Scientist: We have a nanobody against an integrase SAM-like N-terminal domain-containing protein from Acidobacteriota, with residues numbered sequentially along each chain rather than by an antibody scheme.

Target: MPGQKLVEYLMPFLLHLAASGLTKKTIQKRVDNVWVLRAEIIRKFQETPRLRKKSVTEIINALLENDGPLLYHSDSEEQQRSFESTCRKLRRHLTDSSARPESTH

Starting nanobody: QVQLQESGGGLVEAGGSLRLSCLGSGLISSLLIVGWFRQAPGKEREFVASILPSSGSTNYADSVKGRFTISRDNAKNTVYLQMSSLKPEDTAVYYCAGLNRRADLVWGQGTQVTVSS

Here is the predicted structure of the unmutated complex.
Amino acid sequence: MPGQKLVEYLMPFLLHLAASGLTKKTIQKRVDNVWVLRAEIIRKFQETPRLRKKSVTEIINALLENDGPLLYHSDSEEQQRSFESTCRKLRRHLTDSSARPESTH
Amino acid sequence: QVQLQESGGGLVEAGGSLRLSCLGSGLISSLLIVGWFRQAPGKEREFVASILPSSGSTNYADSVKGRFTISRDNAKNTVYLQMSSLKPEDTAVYYCAGLNRRADLVWGQGTQVTVSS
Repeated sequence: MPGQKLVEYLMPFLLHLAASGLTKKTIQKRVDNVWVLRAEIIRKFQETPRLRKKSVTEIINALLENDGPLLYHSDSEEQQRSFESTCRKLRRHLTDSSARPESTH
Repeated sequence: QVQLQESGGGLVEAGGSLRLSCLGSGLISSLLIVGWFRQAPGKEREFVASILPSSGSTNYADSVKGRFTISRDNAKNTVYLQMSSLKPEDTAVYYCAGLNRRADLVWGQGTQVTVSS
């Protein structure tokens, strides 16, 4: 099920945000944007079942190449900019994590 | 909705053990993730450990691997942090935090752990 695998994949970034020195409000806004990204990924799986053949890593990397997808039904350029900022931070975080040889679980 | 309360902190000698508890006012199983964080004086808050209530999957900071264990007891609606082989550098206020399904981040009030040498 892609939803649960997405949470496990995004968990290190969510924990990074929670441990940051940012305000609770700013942390919450960035966490909200990660959940928007998760919802967009799930929606793309429903629209294009062939994506199920790709790994979570491949899908997320493709979506983050352009600072995240255009938000469906977003009427606010501010919301889109906030979402894209979070996607850039997530991309940076994932690049740093993949450069390290292993995850311990 | 869910509120978190930590307990079990205290003063302990180096090499000793403590078990922290994080009790929820609502079902902890309704949270997507529960974790422990700590903040020492003059330092930034840092991640310690987390557990996914749905799968039981755990994650730990490198500084505590092999010494700390996070666990849950659904019957008691509690997440635990078992701390062993404690060092003075583990001294901090320990916070329980959870993320609910509406993407709200919930924090506890904190419990002090002091490890003397």

How does it sit on the target?

Colleague: The prediction cannot place it reliably. All the structures and binding effects we discuss are computed, and none is measured.

Scientist: What does Ile33 to Val do in the nanobody's CDR1?

Colleague: Computed binding is essentially unchanged. Valine keeps the branched, nonpolar character with one carbon fewer, and the placement stays uncertain. The starting design remains the parent, the best so far, on which each new design is built.

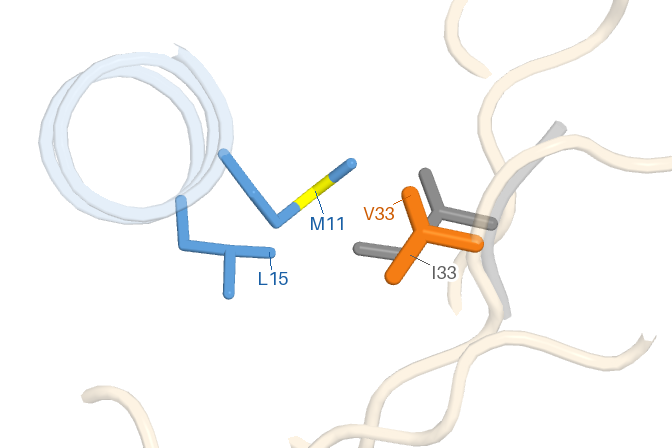
Ile33 to Val near target Met11 and Leu15, with the old side chain gray, the new one orange and target residues blue. These views use one predicted model apiece and draw its polar contacts as dashes; the text goes by what most predictions agree on, which may be fewer bonds.

Scientist: And Asp104 to Gly, in CDR3?

Colleague: That design ranks lower. Glycine removes a charge and loosens the backbone, but neither version docks convincingly, so contacts offer no explanation.

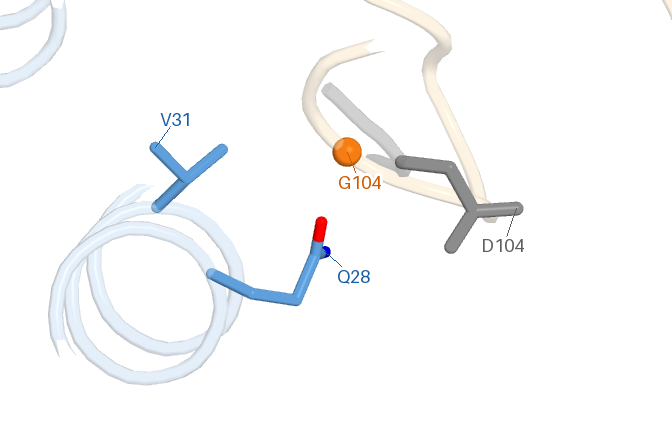
Asp104 to Gly, with target Gln28 and Val31.

Scientist: Suppose we combine Leu32 to Arg, Ser50 to Leu and Leu99 to Val, one in each CDR.

Colleague: The combination is predicted to bind more weakly. It adds a charge to CDR1, makes CDR2 greasier and trims CDR3. The pose is still unresolved, and the three effects cannot be separated.

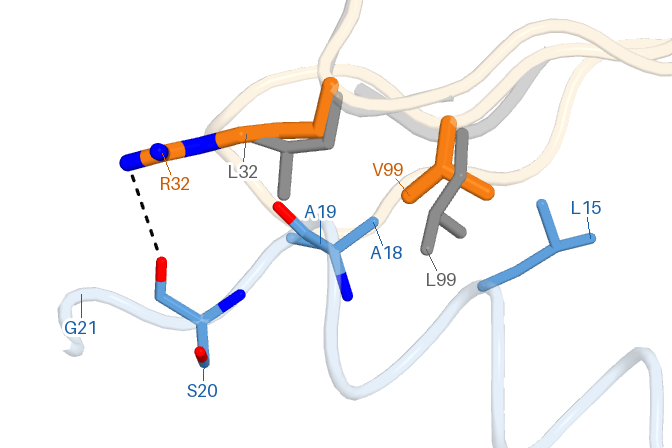
Leu99 to Val and Leu32 to Arg near target Leu15, Ala18 and Ala19, with the old binder laid onto the new pose.

Scientist: What about Leu32 to Ser alone?

Colleague: Computed binding goes down. Perhaps this CDR1 position benefits from nonpolar bulk, which serine lacks, though there is no dependable pose to support that.

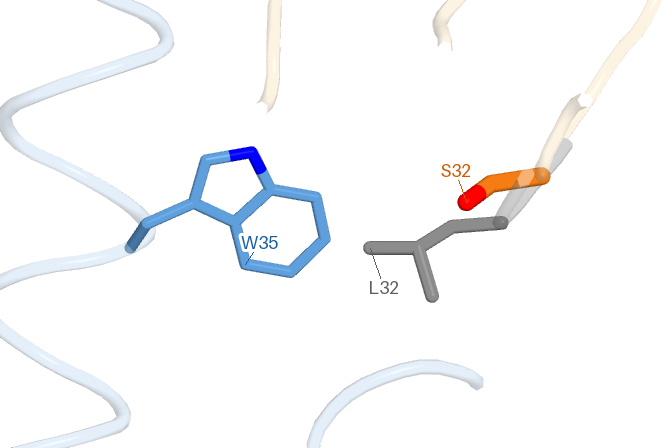
Leu32 to Ser, with target Trp35.

Scientist: How does Leu99 to Pro fare?

Colleague: It is predicted to be harmful. Proline constrains the CDR3 backbone and removes a hydrogen-bond donor along with leucine's reach. Any of these could matter while the docking remains unclear.

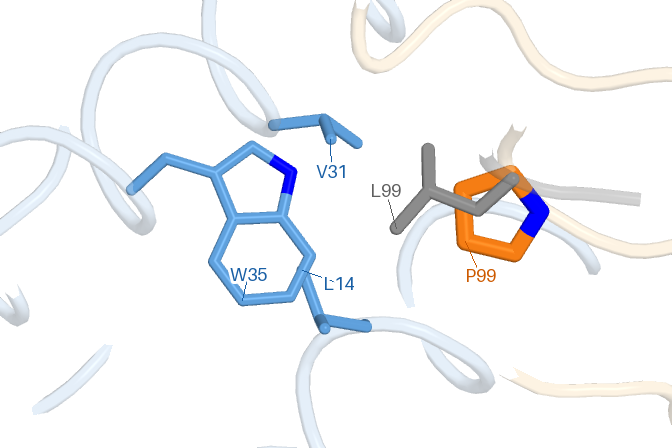
Leu99 to Pro, with target Leu14, Val31 and Trp35.

Scientist: Take Leu52 to Asp in CDR2, with Ala103 to Trp and Asp104 to Ala in CDR3.

Colleague: Together they are expected to reduce affinity. A negative charge moves between loops and CDR3 gains a large ring, but no clear interface emerges to show which change matters.

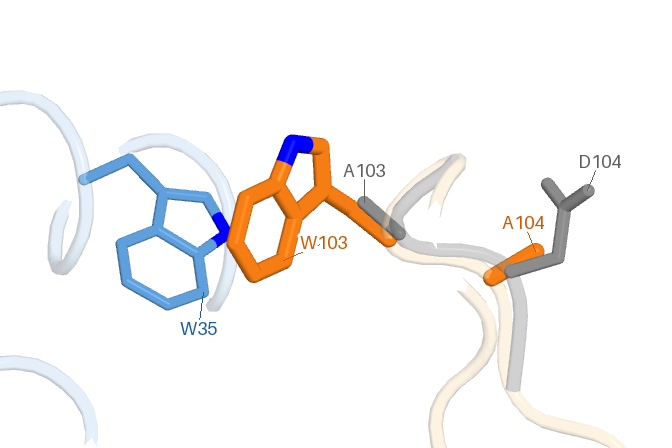
Ala103 to Trp and Asp104 to Ala near target Trp35, with the old binder laid onto the new pose.

Scientist: Does Ser50 to Arg make a difference?

Colleague: It is predicted to be harmless, with no real gain. Even with a long, positive side chain in CDR2 the placement stays ambiguous, so the starting design is still the parent.

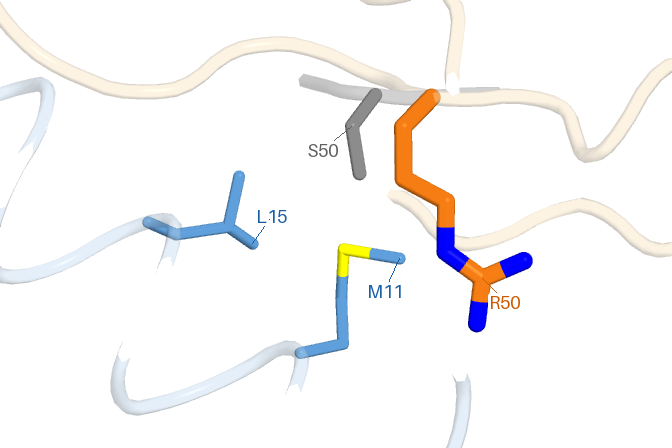
Ser50 to Arg, with target Met11 and Leu15.

Scientist: What happens with Ser55 to Gly, Ala103 to Gly and Leu105 to Trp?

Colleague: This design ranks higher and becomes the parent, carrying all three forward. A credible pose now appears. In CDR3, Trp105 lies against target Leu14, Leu15 and Ala18 and hydrogen-bonds to the backbone of that Leu14. The nanobody backbone also forms hydrogen bonds, from position 105 to target Gln28 and from Gly103 to target Gln28 and Trp35. Gly55, in CDR2, makes no consistent contact.

Tryptophan's broad ring and NH group plausibly suit this nonpolar helical surface, while glycine may let the loop come close. The substitutions arrive together, though, so none can take the credit alone.

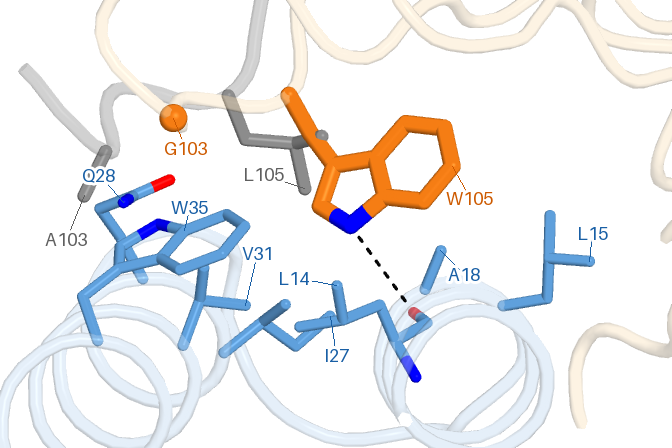
Leu105 to Trp and Ala103 to Gly, with target Leu14, Leu15, Ala18, Gln28 and Trp35.

Scientist: From there, what about Leu99 to His with Gly103 to Glu?

Colleague: Computed binding goes down sharply. In the parent, Leu99 rests on target Met11 and Trp35, and Gly103 makes its backbone hydrogen bonds. Now the pose is no longer reliable. Histidine may be too polar for that patch, or glutamate too large for the loop's close approach.

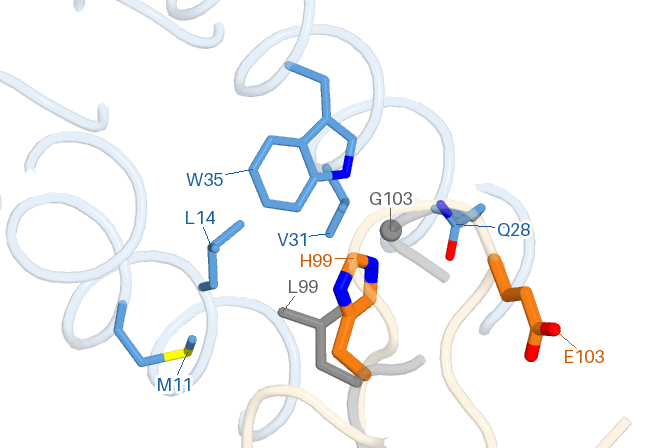
Leu99 to His and Gly103 to Glu near target Met11, Gln28 and Trp35, with the variant laid onto the parent's pose.

Scientist: And Gly103 to Val with Trp105 to Tyr?

Colleague: The pair ranks far lower, and no well-defined interface remains. Tyrosine is aromatic, but may not reproduce tryptophan's fit against target Leu14, Leu15 and Ala18. Branched valine could also restrict a backbone that hydrogen-bonds to the target in the parent.

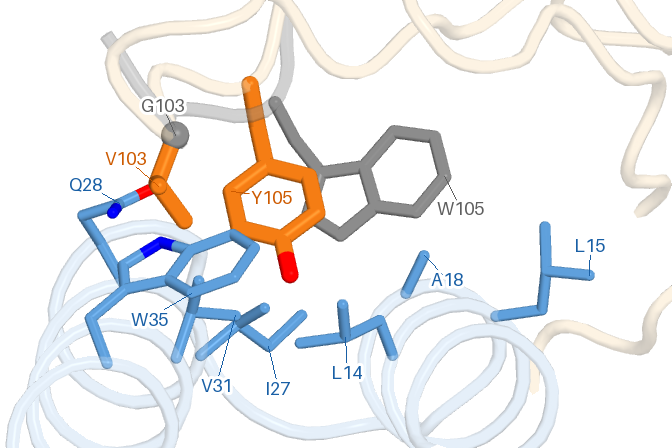
Trp105 to Tyr and Gly103 to Val near target Leu14, Leu15 and Gln28, with the variant laid onto the parent's pose.

Scientist: How about Ile33 to Leu with Gly103 to Glu?

Colleague: That is predicted to bind much more weakly. The parent's Ile33 contacts target Met11 and Leu15, whereas this design cannot be placed with confidence. Since leucine is a conservative replacement, I suspect the glutamate, although it is not isolated.

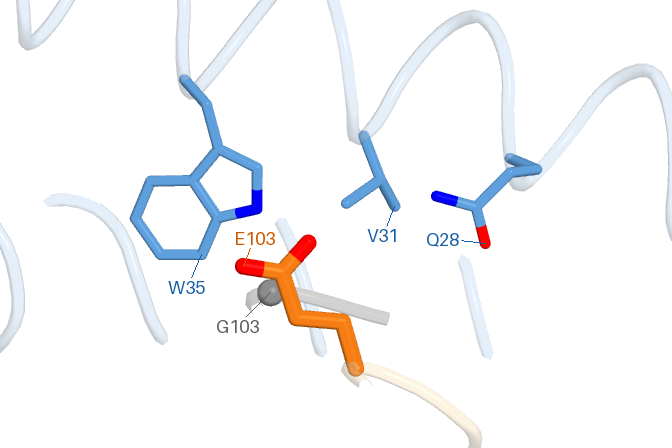
Gly103 to Glu, with target Gln28, Val31 and Trp35.

Scientist: What does Leu32 to Trp do?

Colleague: It is expected to enhance affinity, and this design becomes the parent. Leucine only grazes target Met11, while tryptophan reaches target Gln4, Val7 and Trp35. The larger ring probably covers surface that leucine leaves open, which also fits the earlier result with serine. The gain comes even though Ser50 loses contact with target Leu15 and Gly103 loses its hydrogen bond to target Trp35.

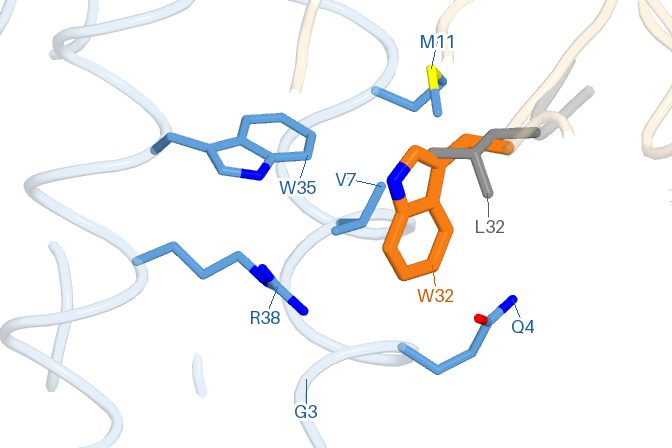
Leu32 to Trp, with target Gln4, Val7, Met11 and Trp35.

Scientist: Consider Asn100 to Lys, Arg101 to Gly and Gly103 to Glu, all in CDR3.

Colleague: The set is predicted to be very harmful. In the parent, Asn100 has no stable contact, Arg101 brushes target Trp35 and Gly103 hydrogen-bonds to target Gln28. Afterward the docking is uncertain. Glutamate at 103 again accompanies the loss of the pose, perhaps through crowding or repulsion from target Asp32.

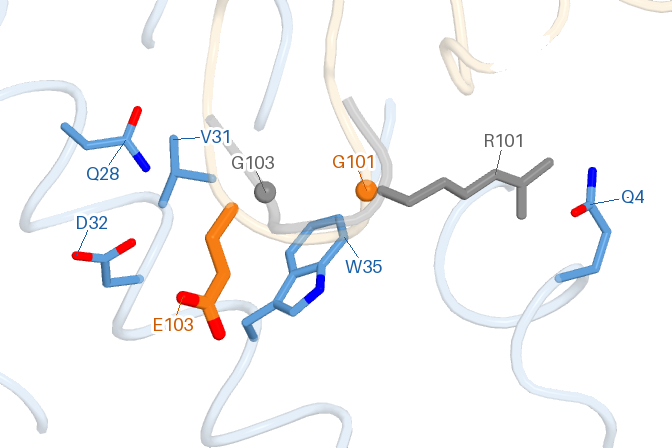
Gly103 to Glu and Arg101 to Gly near target Gln28, Asp32 and Trp35, with the variant laid onto the parent's pose.

Scientist: What of Ile33 to Trp, Asp104 to Ser and Trp105 to Ile?

Colleague: This one ranks lower, though it keeps a pose. Trp33 adds target Ala18 to isoleucine's contacts. Asp104 lies against target Gln28 and hydrogen-bonds to it, but serine hardly reaches it. Ile105 touches target Ala18 and Val31 and keeps the backbone bond to Gln28, but gives up target Leu14 and Leu15, including the hydrogen bond to Leu14.

Elsewhere, Trp32 trades target Trp35 for Met11, Gly103 regains its bond to that Trp35, and framework Phe47 leaves target Leu15. My inference is that the gains do not make up for the thinner CDR3 packing.

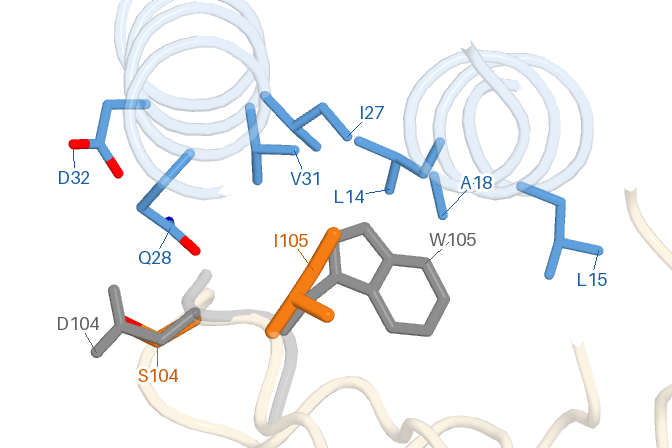
Trp105 to Ile and Asp104 to Ser, with target Leu14, Leu15, Ala18, Gln28 and Val31.

Scientist: And Ile33 to Met, Arg102 to Leu and Gly103 to Ile?

Colleague: They are expected to reduce affinity greatly. The parent's Ile33 packing and Arg102's light touch on target Trp35 give way to an unresolved pose. Position 103 has now held acidic and nonpolar replacements in designs that lose their placement. That suggests a problem of size or backbone shape beyond charge, though other substitutions are always present.

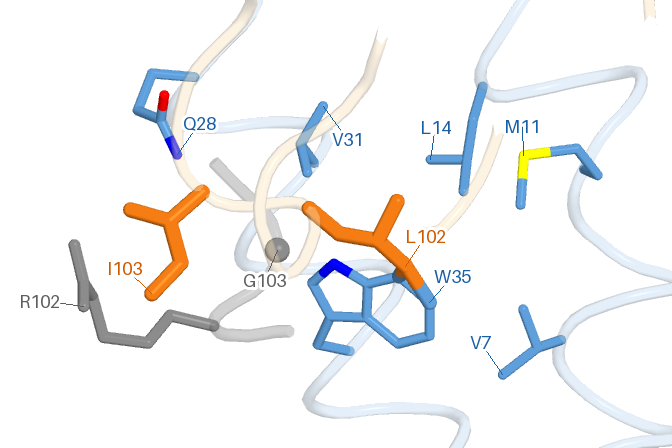
Gly103 to Ile and Arg102 to Leu, with target Met11, Gln28, Val31 and Trp35.

Scientist: What does Arg101 to Gly do by itself?

Colleague: Computed binding goes down. Both residues only skim target Trp35, and Ser50 even regains target Leu15, so the contacts do not explain it. Glycine might leave the loop too flexible.

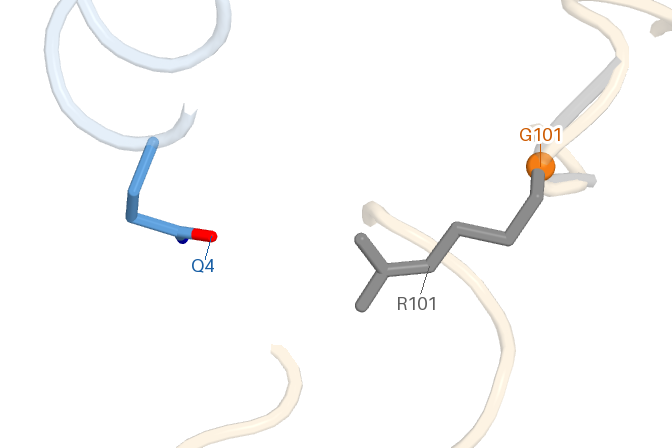
Arg101 to Gly, with target Gln4.

Scientist: How do Leu52 to Ala and Asp104 to Gln fare?

Colleague: That design is predicted to bind more tightly and becomes the parent. Neither residue at 52 has a lasting target contact. Asp104 sits close to target Asp32, and two negative charges repel. Neutral glutamine loses the hydrogen bond to target Gln28 but still packs against it. Ser50 also picks up target Leu15, and Leu99 adds target Leu14.

Removing the charge while keeping the packing is a plausible explanation, since designs with small neutral residues at 104 rank lower. Still, Ala52 may contribute.

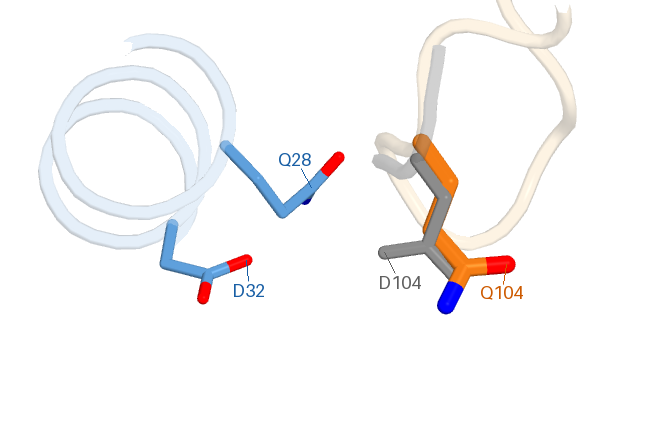
Asp104 to Gln, with target Gln28 and Asp32.

Scientist: What about Trp32 to Leu, Ile33 to Pro and Ala52 to Phe?

Colleague: The result ranks much lower. Leu32 makes only glancing contact with target Val7 and Met11, in place of tryptophan's broad packing. Pro33 keeps target Met11 but loses Leu15, and framework Trp107 comes off target Lys24. Phe52 gains target Glu8 and Met11, which apparently cannot compensate.

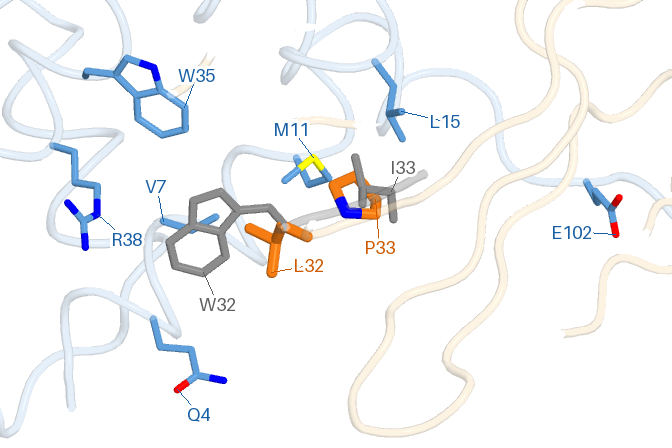
Trp32 to Leu and Ile33 to Pro, with target Gln4, Val7, Met11, Leu15 and Trp35.

Scientist: And Leu99 to Gly?

Colleague: Predicted binding is far weaker. Leucine bridges target Met11, Leu14 and Trp35, and with glycine the nanobody has no reliable placement. Removing the side chain probably leaves a gap in the nonpolar center of the interface.

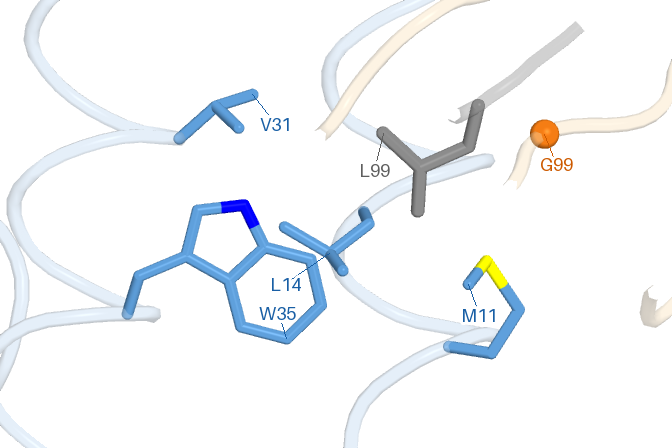
Leu99 to Gly, with target Met11, Leu14, Val31 and Trp35.

Scientist: Which design is best overall?

Colleague: The one combining Leu32 to Trp, Leu52 to Ala, Ser55 to Gly, Ala103 to Gly, Asp104 to Gln and Leu105 to Trp. It ranks far higher than the start, although its predicted interface is only moderately certain.

Final nanobody: QVQLQESGGGLVEAGGSLRLSCLGSGLISSLWIVGWFRQAPGKEREFVASIAPSGGSTNYADSVKGRFTISRDNAKNTVYLQMSSLKPEDTAVYYCAGLNRRGQWVWGQGTQVTVSS

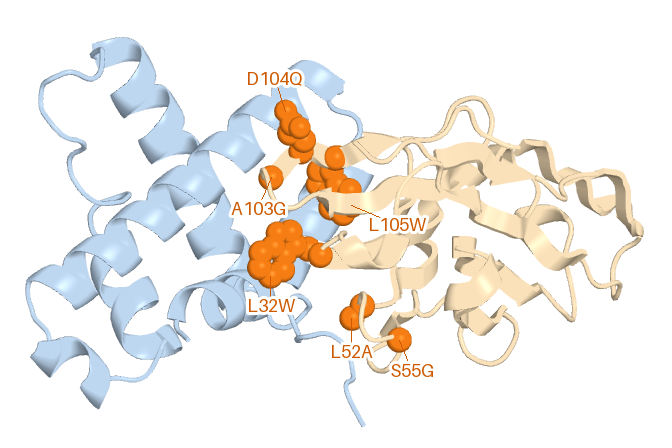
The whole final complex, with the target pale blue, the nanobody pale orange and side chains that differ from the start as orange spheres.

Scientist: So what does this target want from a binder?

Colleague: The predictions favor nonpolar coverage of its helices. That means tryptophan at nanobody position 32 over target Gln4, Val7 and Trp35, isoleucine at 33 on target Met11 and Leu15, and leucine at 99 between target Met11, Leu14 and Trp35. Tryptophan at 105 covers target Leu14, Leu15 and Ala18 and adds a hydrogen bond. Beside target Gln28, they favor glycine at 103 for its backbone hydrogen bond and neutral glutamine at 104.

The framework takes part too. Phe37, Phe47 and Trp107 lie along target Leu15, Ala18, Ala19 and Lys24, while Arg45 hydrogen-bonds to the backbone of target Ala18 and Ser20.

The predictions argue against shrinking positions 32 or 99 and against replacing Arg101 with glycine. On evidence from combined substitutions only, they also disfavor a larger residue at 103, a smaller one at 105 and a negative charge near target Asp32.